# Antibody substitutions against a four helix bundle protein

Target, a four helix bundle protein: MYNKNNNFTALIVWQKAHNFVLGVYKITSKFPKEEIYILTSQFRKAAISIPANIAEGYKKSGKKDKIQFYDIAQGSLEECRYYIILSNDLEYGKFEELYQKLEEVSKLLSKYSSTIKNSEF

Starting antibody Fv, with heavy (HC) and light (LC) chains each numbered sequentially: VH: EVQLVESGGGLVQPGGSLRLSCAASGFTSDFYSMHWVRQAPGKGLEWVASIITIKGKTYYADSVKGRFTISADTSKNTAYLQMNSLRAEDTAVYYCARGGDDSSKLLFMAYWGQGTLVTVSS VL: DIQMTQSPSSLSASVGDRVTITCRASQSIYSVVAWYQQKPGKAPKLLIYSARKLNSGVPSRFSGSRSGTDFTLTISSLQPEDFATYYCQQRPSPEKILLTFGQGTKVEIK

This is the structural model for those sequences.
């Protein structure tokens, strides 16, 4: 309760997830305008959900509550993996760099979640 | 009522050809992806070919590359599989499958037909 | 050479049991995973897409998860209608649309 300096922005997994979101915004800004309310919106929403749920889980006091939010973040990450594949199939851009950022977040989040699950919290 | 209906299966000799059709009906939108998946008797599922109709791009399993051709006529809501140089190991039930209607499911096989049997035998 | 290794190949369980089926992707770069159910004499149907999301009309006792290259389908409380063969499917790369099915897991109700 009194930990006002408890800051999720210090988490490396959050920093990498935030950078991935910036990458999604950059590449989707070049998508066809007809996608604004469809693919562009859905991809950005899934991307934002990753660092948002990491931040929310970080503030939870219980192990099970933390893991629940990290599972939501993992689900949004899988959605983003799909949207990269779809966007590449539609020829909307070059996604190799963005996918590498996503896979880094995926590995970090899996390790972080496993550490919490196995810890003495 | 939505349906995918395969047709064109039958008995054919090795080296022969068949053309399968997959007609979609009851859908409110054109398909964005169509797939062929086969299942030999008593065996598991094997992906055969896919088409993404927006760009007309086609994809094939190595086992059929150069022998099979997938195509689509979106004005008729129909996909096709031209099968040439057929072999005994091509004997299977051939399913067509369609991508979902929304962007979250476009690349997943959300709808399936009931299959058409292809038998390659002397 | 891209493979989905699915385990177990078959299992028998009682109504109410928790059932877990695992599918391991041979490569992790662009794995996009779905789960399908196929009953004898019927076409497959989509259960889970994007590794974790339930398809419309699928009971909530079905769930999917991922840990690295390991993907899991869980049935939390097995019902008699869940007798079927289950397949995982992946697409390993955006540049190489190679759809690969696992070998299947036959679930039998005692």
């Amino acid at each position: 309760m009194y930990n006002k300096n408890n800051n999720f922005t210090a988490l490396i997994v959050w920093q990498k997830a935030h950078n991935f979101v910036l990458g999604v915004y950059k590449i989707t800004s070049k998508f066809p305008k007809e996608e604004i309310y469809i693919l562009t919106s859905q991809f950005r929403k899934a991307a934002i959900s990753i660092p948002a749920n990491i931040a929310e889980g970080y503030k939870k006091s219980g192990k099970k509550d933390k893991i629940q939010f990290y599972d939501i973040a993992q689900g949004s990450l899988e959605e983003c993996r799909y949207y990269i594949i779809l966007s590449n199939d539609l020829e909307y851009g070059k996604f190799e760099e963005l996918y590498q950022k996503l896979e880094e977040v995926s590995k970090l989040l899996s390790k972080y979640s496993s550490t919490i699950k196995n810890s003495e919290f | 009522e939505v349906q995918l209906v395969e047709s064109g299966g039958g008995l054919v000799q090795p080296g022969g050809s068949l053309r399968l059709s997959c007609a979609a009906s009851g859908f409110t939108s054109d398909f964005y992806s169509m797939h062929w998946v086969r299942q030999a008797p008593g065996k598991g599922l094997e992906w055969v070919a896919s088409i993404i109709t927006i760009k007309g791009k086609t994809y094939y399993a190595d086992s059929v590359k150069g022998r099979f051709t997938i195509s689509a006529d979106t004005s008729k809501n129909t996909a096709y599989l031209q099968m040439n140089s057929l072999r005994a190991e091509d004997t299977a039930v051939y399913y067509c499958a369609r991508g979902g209607d929304d962007s979250s499911k476009l690349l997943f096989m959300a709808y399936w037909g009931q299959g058409t049997l292809v038998t390659v035998s002397s | 050479d891209i493979q989905m290794t699915q385990s177990p190949s078959s299992l028998s369980a009682s109504v109410g049991d928790r059932v877990t089926i695992t599918c391991r992707a041979s490569q992790s770069i662009y794995s996009v995973v779905a789960w399908y159910q196929q009953k004898p004499g019927k076409a497959p149907k989509l259960l889970i897409y994007s590794a974790r999301k339930l398809n419309s009309g699928v009971p909530s006792r079905f769930s999917g998860s991922r840990s690295g290259t390991d993907f899991t389908l869980t049935i939390s409380s097995l019902q008699p209608e869940d007798f079927a063969t289950y397949y995982c499917q992946q697409r390993p790369s955006p540049e190489k649309i190679l759809l690969t099915f696992g070998q299947g897991t036959k679930v039998e109700i005692k």

All structures and binding outcomes here are predictions from modeled interfaces, not measurements.

## HC K105M and LC K53Y

HC K105 grazes target Y82, while LC K53 forms a salt bridge with target E79. Is substituting methionine and tyrosine an upgrade on the starting design?

No, it is a predicted downgrade, and the start remains the working design. The variant has no reliable pose, so its contacts are unknown. Removing the positive charge opposite E79 may hurt, but either substitution could be responsible.

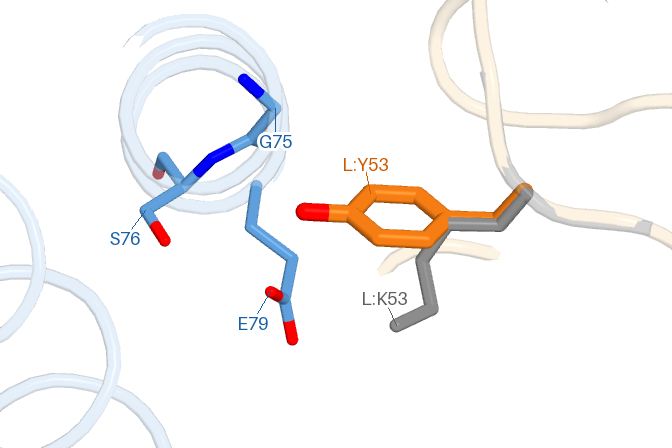
LC K53Y, overlaid on the earlier pose near target G75, S76 and E79, with the old side chain gray, the new one orange and target residues blue. Here and below, any dashes link polar atoms that lie close in one sampled model; the text goes by what most predictions agree on, which may be fewer bonds.

## LC Y30W and LC K53R

LC Y30, in CDR-L1, rests against target Y99 and shares a backbone hydrogen bond with it, and LC K53 pairs with target E79. Do tryptophan and arginine strengthen the binder's hold?

Yes, predicted binding strengthens, and both enter the working design. Tryptophan keeps the Y99 contacts and also reaches target I84, I85, N88 and F95, while arginine preserves the salt bridge. The larger ring plausibly buries more of this mostly nonpolar patch, although neither substitution is tested alone.

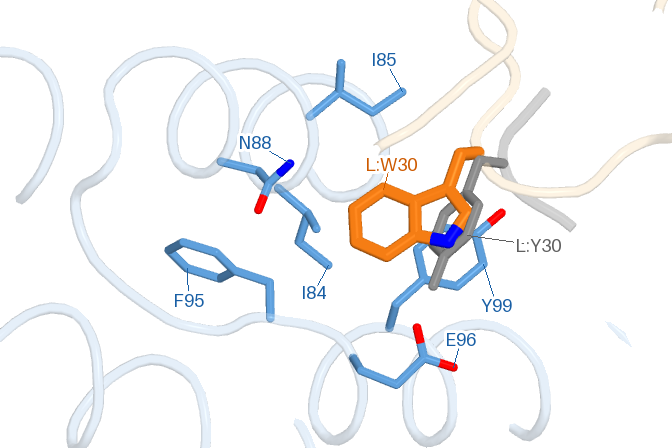
LC Y30W beside target I84, I85, N88, F95, E96 and Y99.

## HC S103Y and LC S93F

HC S103, in CDR-H3, touches target L39 and hydrogen-bonds to Q42 and, through backbone, Y82. LC S93, in CDR-L3, has no lasting contact. Does making both aromatic destabilize the association?

No, the modeled association becomes more stable, and both are kept. Tyrosine trades the Q42 bond for one to target E35, retains Y82 and L39, and adds I38 and L86. Phenylalanine lies against target I84, I85, N88 and Y99. Both rings probably cover hydrophobic surface that serine is too small to reach.

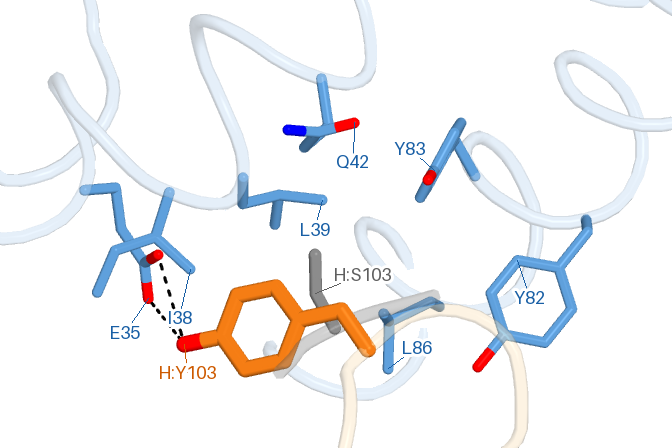
HC S103Y among target E35, I38, L39, Q42, Y82, Y83 and L86.

## HC Y32A and LC R91N

HC Y32 leans on target L86 and L90, while LC R91 touches target I85 and forms a salt bridge with D89. Is shortening both an upgrade?

No, it is a sideways move in the prediction, and neither is kept. Alanine loses steady contact, and asparagine only brushes I85 and D89. New backbone hydrogen bonds, from LC P94 to target N88 and LC I97 to D89, may compensate.

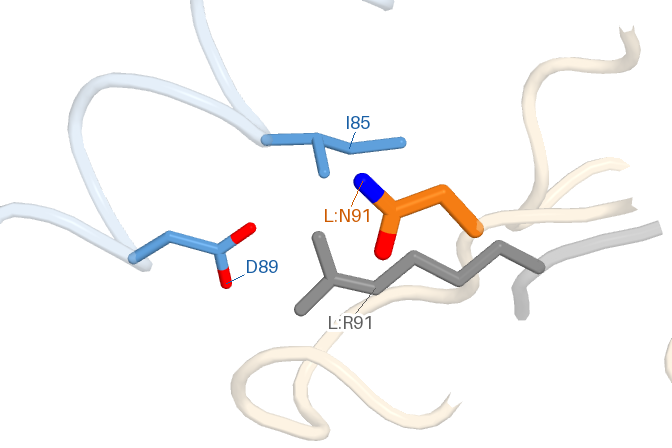
LC R91N near target I85 and D89.

## LC R91H

The working design still has LC R91 against target I85 and D89. Does histidine there strengthen the hold?

Yes, computed binding strengthens, and this step carries forward. Histidine keeps the I85 contact and replaces the salt bridge with a hydrogen bond to D89. Nearby, HC Y59 gains a bond to the D89 backbone, while HC Y32 loses its leucine contacts. A compact polar ring may fit better than arginine while still engaging the residues that asparagine scarcely reaches.

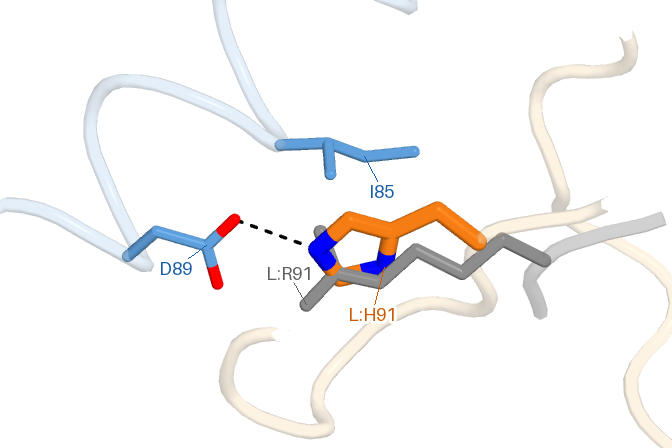
LC R91H with target I85 and D89.

## LC R52L

LC R52, in CDR-L2, hydrogen-bonds to the backbone of target D71 and lies along Q74, G75 and E78. Does leucine make the association less stable?

No, predicted stability is about the same, and arginine stays. Leucine retains only the E78 contact, suggesting that the others contribute little overall.

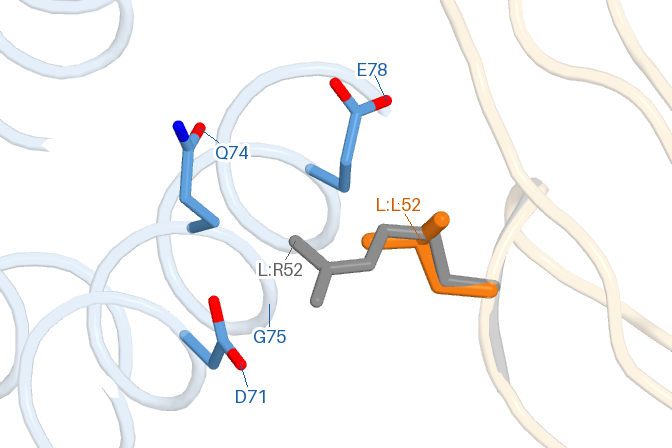
LC R52L near target D71, Q74, G75 and E78.

## HC F31I and LC I97R

HC F31, in CDR-H1, has no steady target contact, whereas LC I97 touches target D89 and shares a backbone hydrogen bond with it. Are isoleucine and arginine an upgrade?

Yes, they are a predicted upgrade, and both join the working design. Their own contacts do not explain it: isoleucine just skims target E35 and L90, and arginine holds nothing steadily. The benefit may be indirect, since HC K55 gains a salt bridge to target E91 and HC Y59 now bonds to the D89 side chain instead of its backbone.

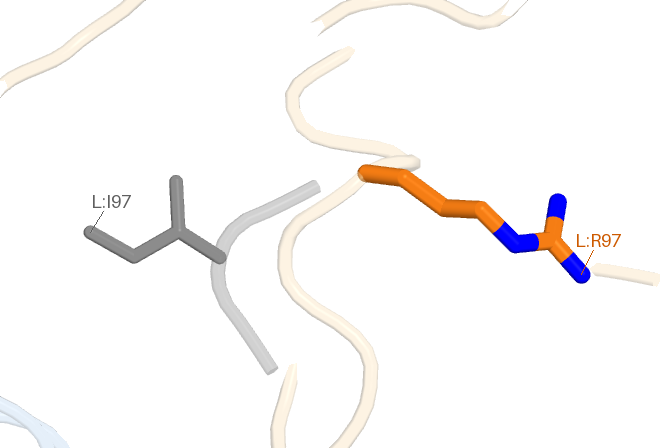
LC I97R, with the old binder overlaid on the new pose and no target residue near enough to draw.

## LC W30F and LC V32T

LC W30 now covers target R81, I84, I85, Y99, L102 and E103, hydrogen-bonding to the last. LC V32 sits against target R81, Y82 and I85. Do phenylalanine and threonine tighten the hold?

No, modeled binding stays roughly where it was, and neither is adopted. Phenylalanine covers the same residues without the hydrogen bond, and threonine keeps only I85. Aromatic coverage at LC 30 seems to matter more than that bond.

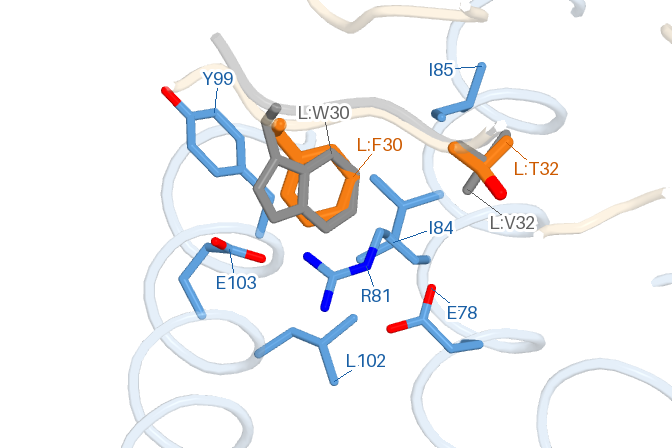
LC W30F and LC V32T with target E78, R81, I84, I85, Y99, L102 and E103.

## HC I52K and LC A51R

HC I52, in CDR-H2, touches target D89, and LC A51 sits against target E78. Does placing positive charges opposite these acids destabilize the association?

Yes, it is predicted to become far less stable, and both are dropped. Lysine does form a salt bridge with D89, but arginine hardly meets E78. The pose shifts, breaking the bonds from HC Y59 to D89 and LC R52 to target D71. Despite the complementary charges, one or both long side chains may lack room.

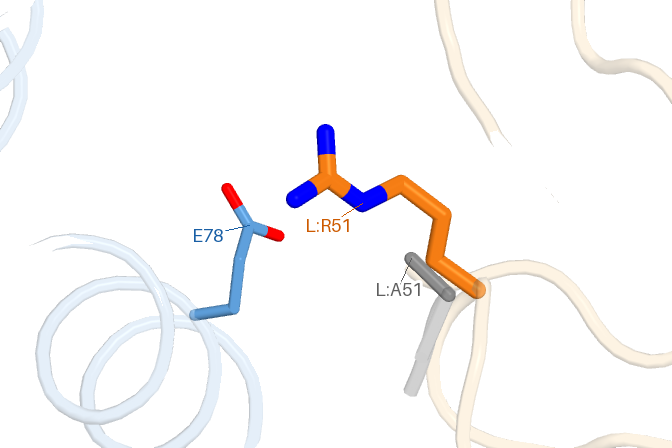
LC A51R beside target E78.

## HC I31T

HC I31 makes only glancing contact with target E35 and L90. Is threonine an upgrade?

No, it is a large predicted downgrade, so isoleucine stays. Threonine makes no steady contact, and the links from HC K55 to target E91 and HC Y59 to D89 disappear. So little direct contact hardly explains the drop; a nonpolar residue here may help position the neighboring loop.

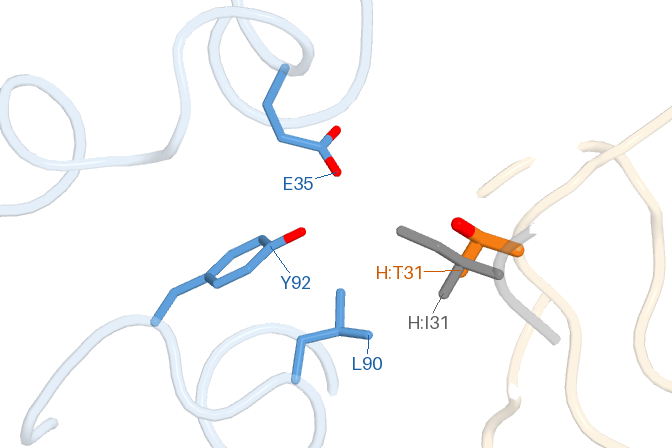
HC I31T near target E35, L90 and Y92.

## HC L106Y and LC S31G

HC L106 rests on target L86 and shares a backbone hydrogen bond with Y82, while LC S31 lightly brushes target E78, R81 and I85. Do tyrosine and glycine strengthen binding?

No, predicted binding weakens, and the working design stands. Tyrosine keeps both contacts and adds target L90, and glycine brushes the same residues as serine. However, salt bridges from HC K55 to target E91 and LC K96 to D89 vanish, though LC R97 gains one to D89. Extra bulk or a more flexible backbone may unsettle the fit.

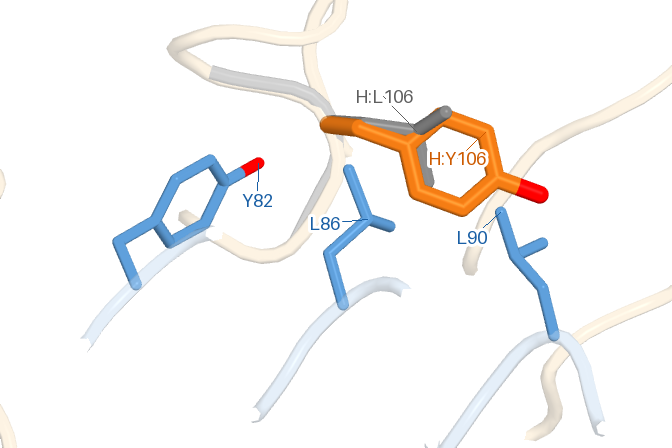
HC L106Y with target Y82, L86 and L90.

## LC R52Y and LC F93S

LC R52 now has a salt bridge and a hydrogen bond with target D71 and touches G75. LC F93 lies against target I85, N88, F95 and Y99. Do tyrosine and a return to serine destabilize the association?

No, computed stability is about the same, and neither is retained. Tyrosine settles along target Q74, G75 and E78, while serine loses steady contact. Either the phenylalanine is dispensable or gains elsewhere, such as a hydrogen bond from HC D102 to target Q42, offset its loss.

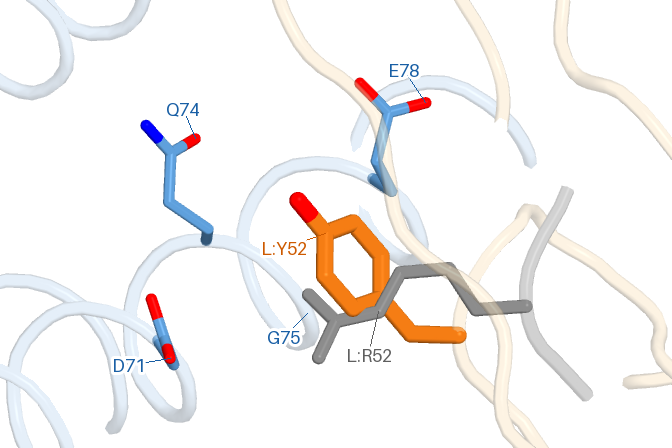
LC R52Y near target D71, Q74, G75 and E78.

## HC Y103L and LC V32E

HC Y103 hydrogen-bonds to target E35 and, through backbone, Y82, and covers I38, L39 and L86. LC V32 meets target R81, Y82 and I85. Are leucine and glutamate an upgrade?

No, the prediction is a steep downgrade, and both are discarded. Leucine keeps the hydrophobic contacts and reaches target Q42 and Y83, but loses E35. Glutamate keeps valine's neighbors while bringing negative charge close to target E78. Repulsion, the lost hydrogen bond or both could be responsible, and the HC K55 salt bridge and HC Y59 side-chain bond also go.

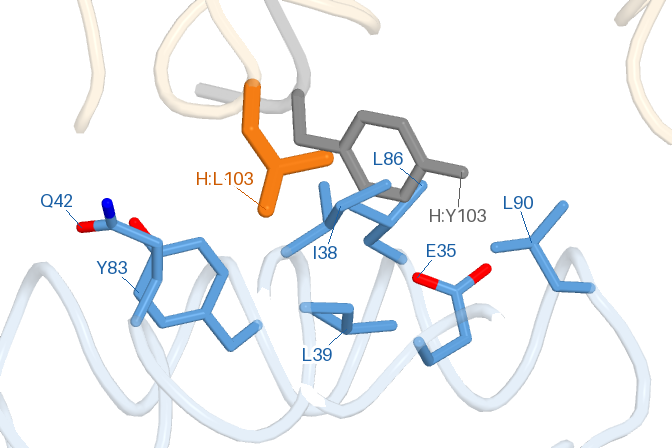
HC Y103L among target E35, I38, L39, Q42, Y83, L86 and L90.

## HC L107R and LC R52T

HC L107 nestles against target Y82, I85, L86 and D89, with a backbone hydrogen bond to Y82. LC R52 engages target D71 and G75. Do arginine and threonine strengthen the hold?

No, modeled binding becomes much weaker, and neither is kept. Arginine retains Y82 and forms a salt bridge with D89 but abandons I85 and L86, while threonine only grazes target G75 and E78. Since LC 52 tolerates leucine, the lost hydrophobic packing at HC 107 is the likelier cause, though unproven.

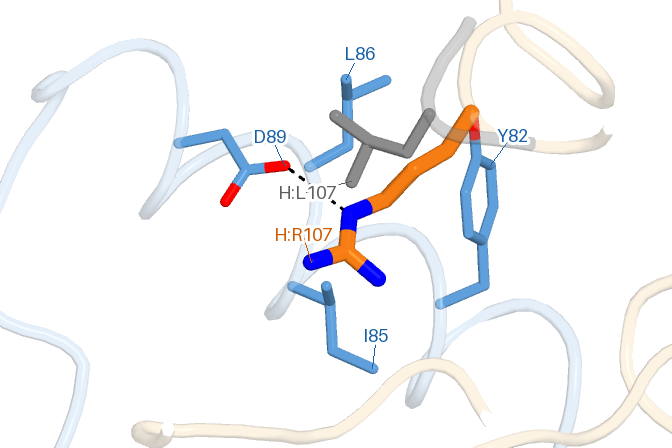
HC L107R with target Y82, I85, L86 and D89.

## HC S104N and HC L106E

HC S104 skims target Y82 and Y83, and HC L106 touches L86 and shares a backbone bond with Y82. Do asparagine and glutamate make the association less stable?

Yes, it is predicted to be far less stable, and both are rejected. Asparagine stays marginal and glutamate keeps leucine's contacts, but HC K55 and Y59 again lose their links to target E91 and D89. A charge against nonpolar L86 is plausibly costly, although asparagine may share the blame.

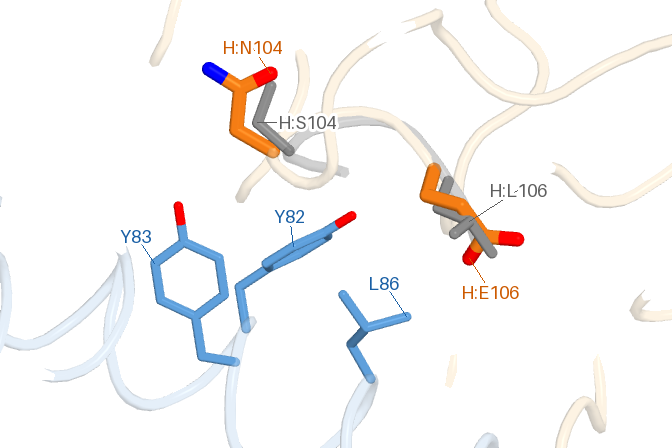
HC L106E and HC S104N near target Y82, Y83 and L86.

## What this target wants from a binder

The best design carries HC F31I and S103Y with LC Y30W, K53R, R91H, S93F and I97R. It has a confidently modeled interface and is predicted to bind far better than the start.

Its sequence: VH: EVQLVESGGGLVQPGGSLRLSCAASGFTSDIYSMHWVRQAPGKGLEWVASIITIKGKTYYADSVKGRFTISADTSKNTAYLQMNSLRAEDTAVYYCARGGDDYSKLLFMAYWGQGTLVTVSS VL: DIQMTQSPSSLSASVGDRVTITCRASQSIWSVVAWYQQKPGKAPKLLIYSARRLNSGVPSRFSGSRSGTDFTLTISSLQPEDFATYYCQQHPFPEKRLLTFGQGTKVEIK

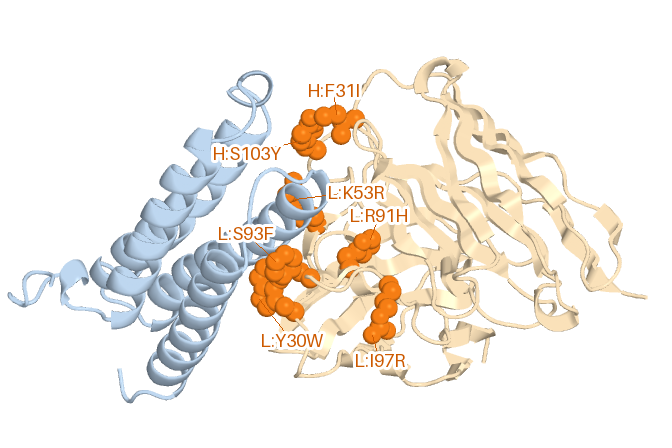
The final complex, with the target pale blue, the binder pale orange and side chains that differ from the start as orange spheres.

The predictions favor nonpolar coverage of the target helix bearing Y82, I85 and L86, supplied by HC L106, L107 and F108 and LC V32. On either side they favor aromatics: tyrosine at HC 103, reaching target E35, and tryptophan or phenylalanine at LC 30, over target I84 and Y99.

The target's acids appear best met by a positive residue at LC 53 for E79, HC K55 for E91, and HC Y59 and LC K96 for D89. Histidine is favored at LC 91 and isoleucine at HC 31, while LC 52 and perhaps LC 93 are more forgiving.

The predictions disfavor threonine at HC 31 and, with less certainty because the substitutions come in pairs, charges at HC 106, HC 107 or LC 32 and long basic side chains at HC 52 or LC 51. A new salt bridge does not appear to make up for disturbed packing.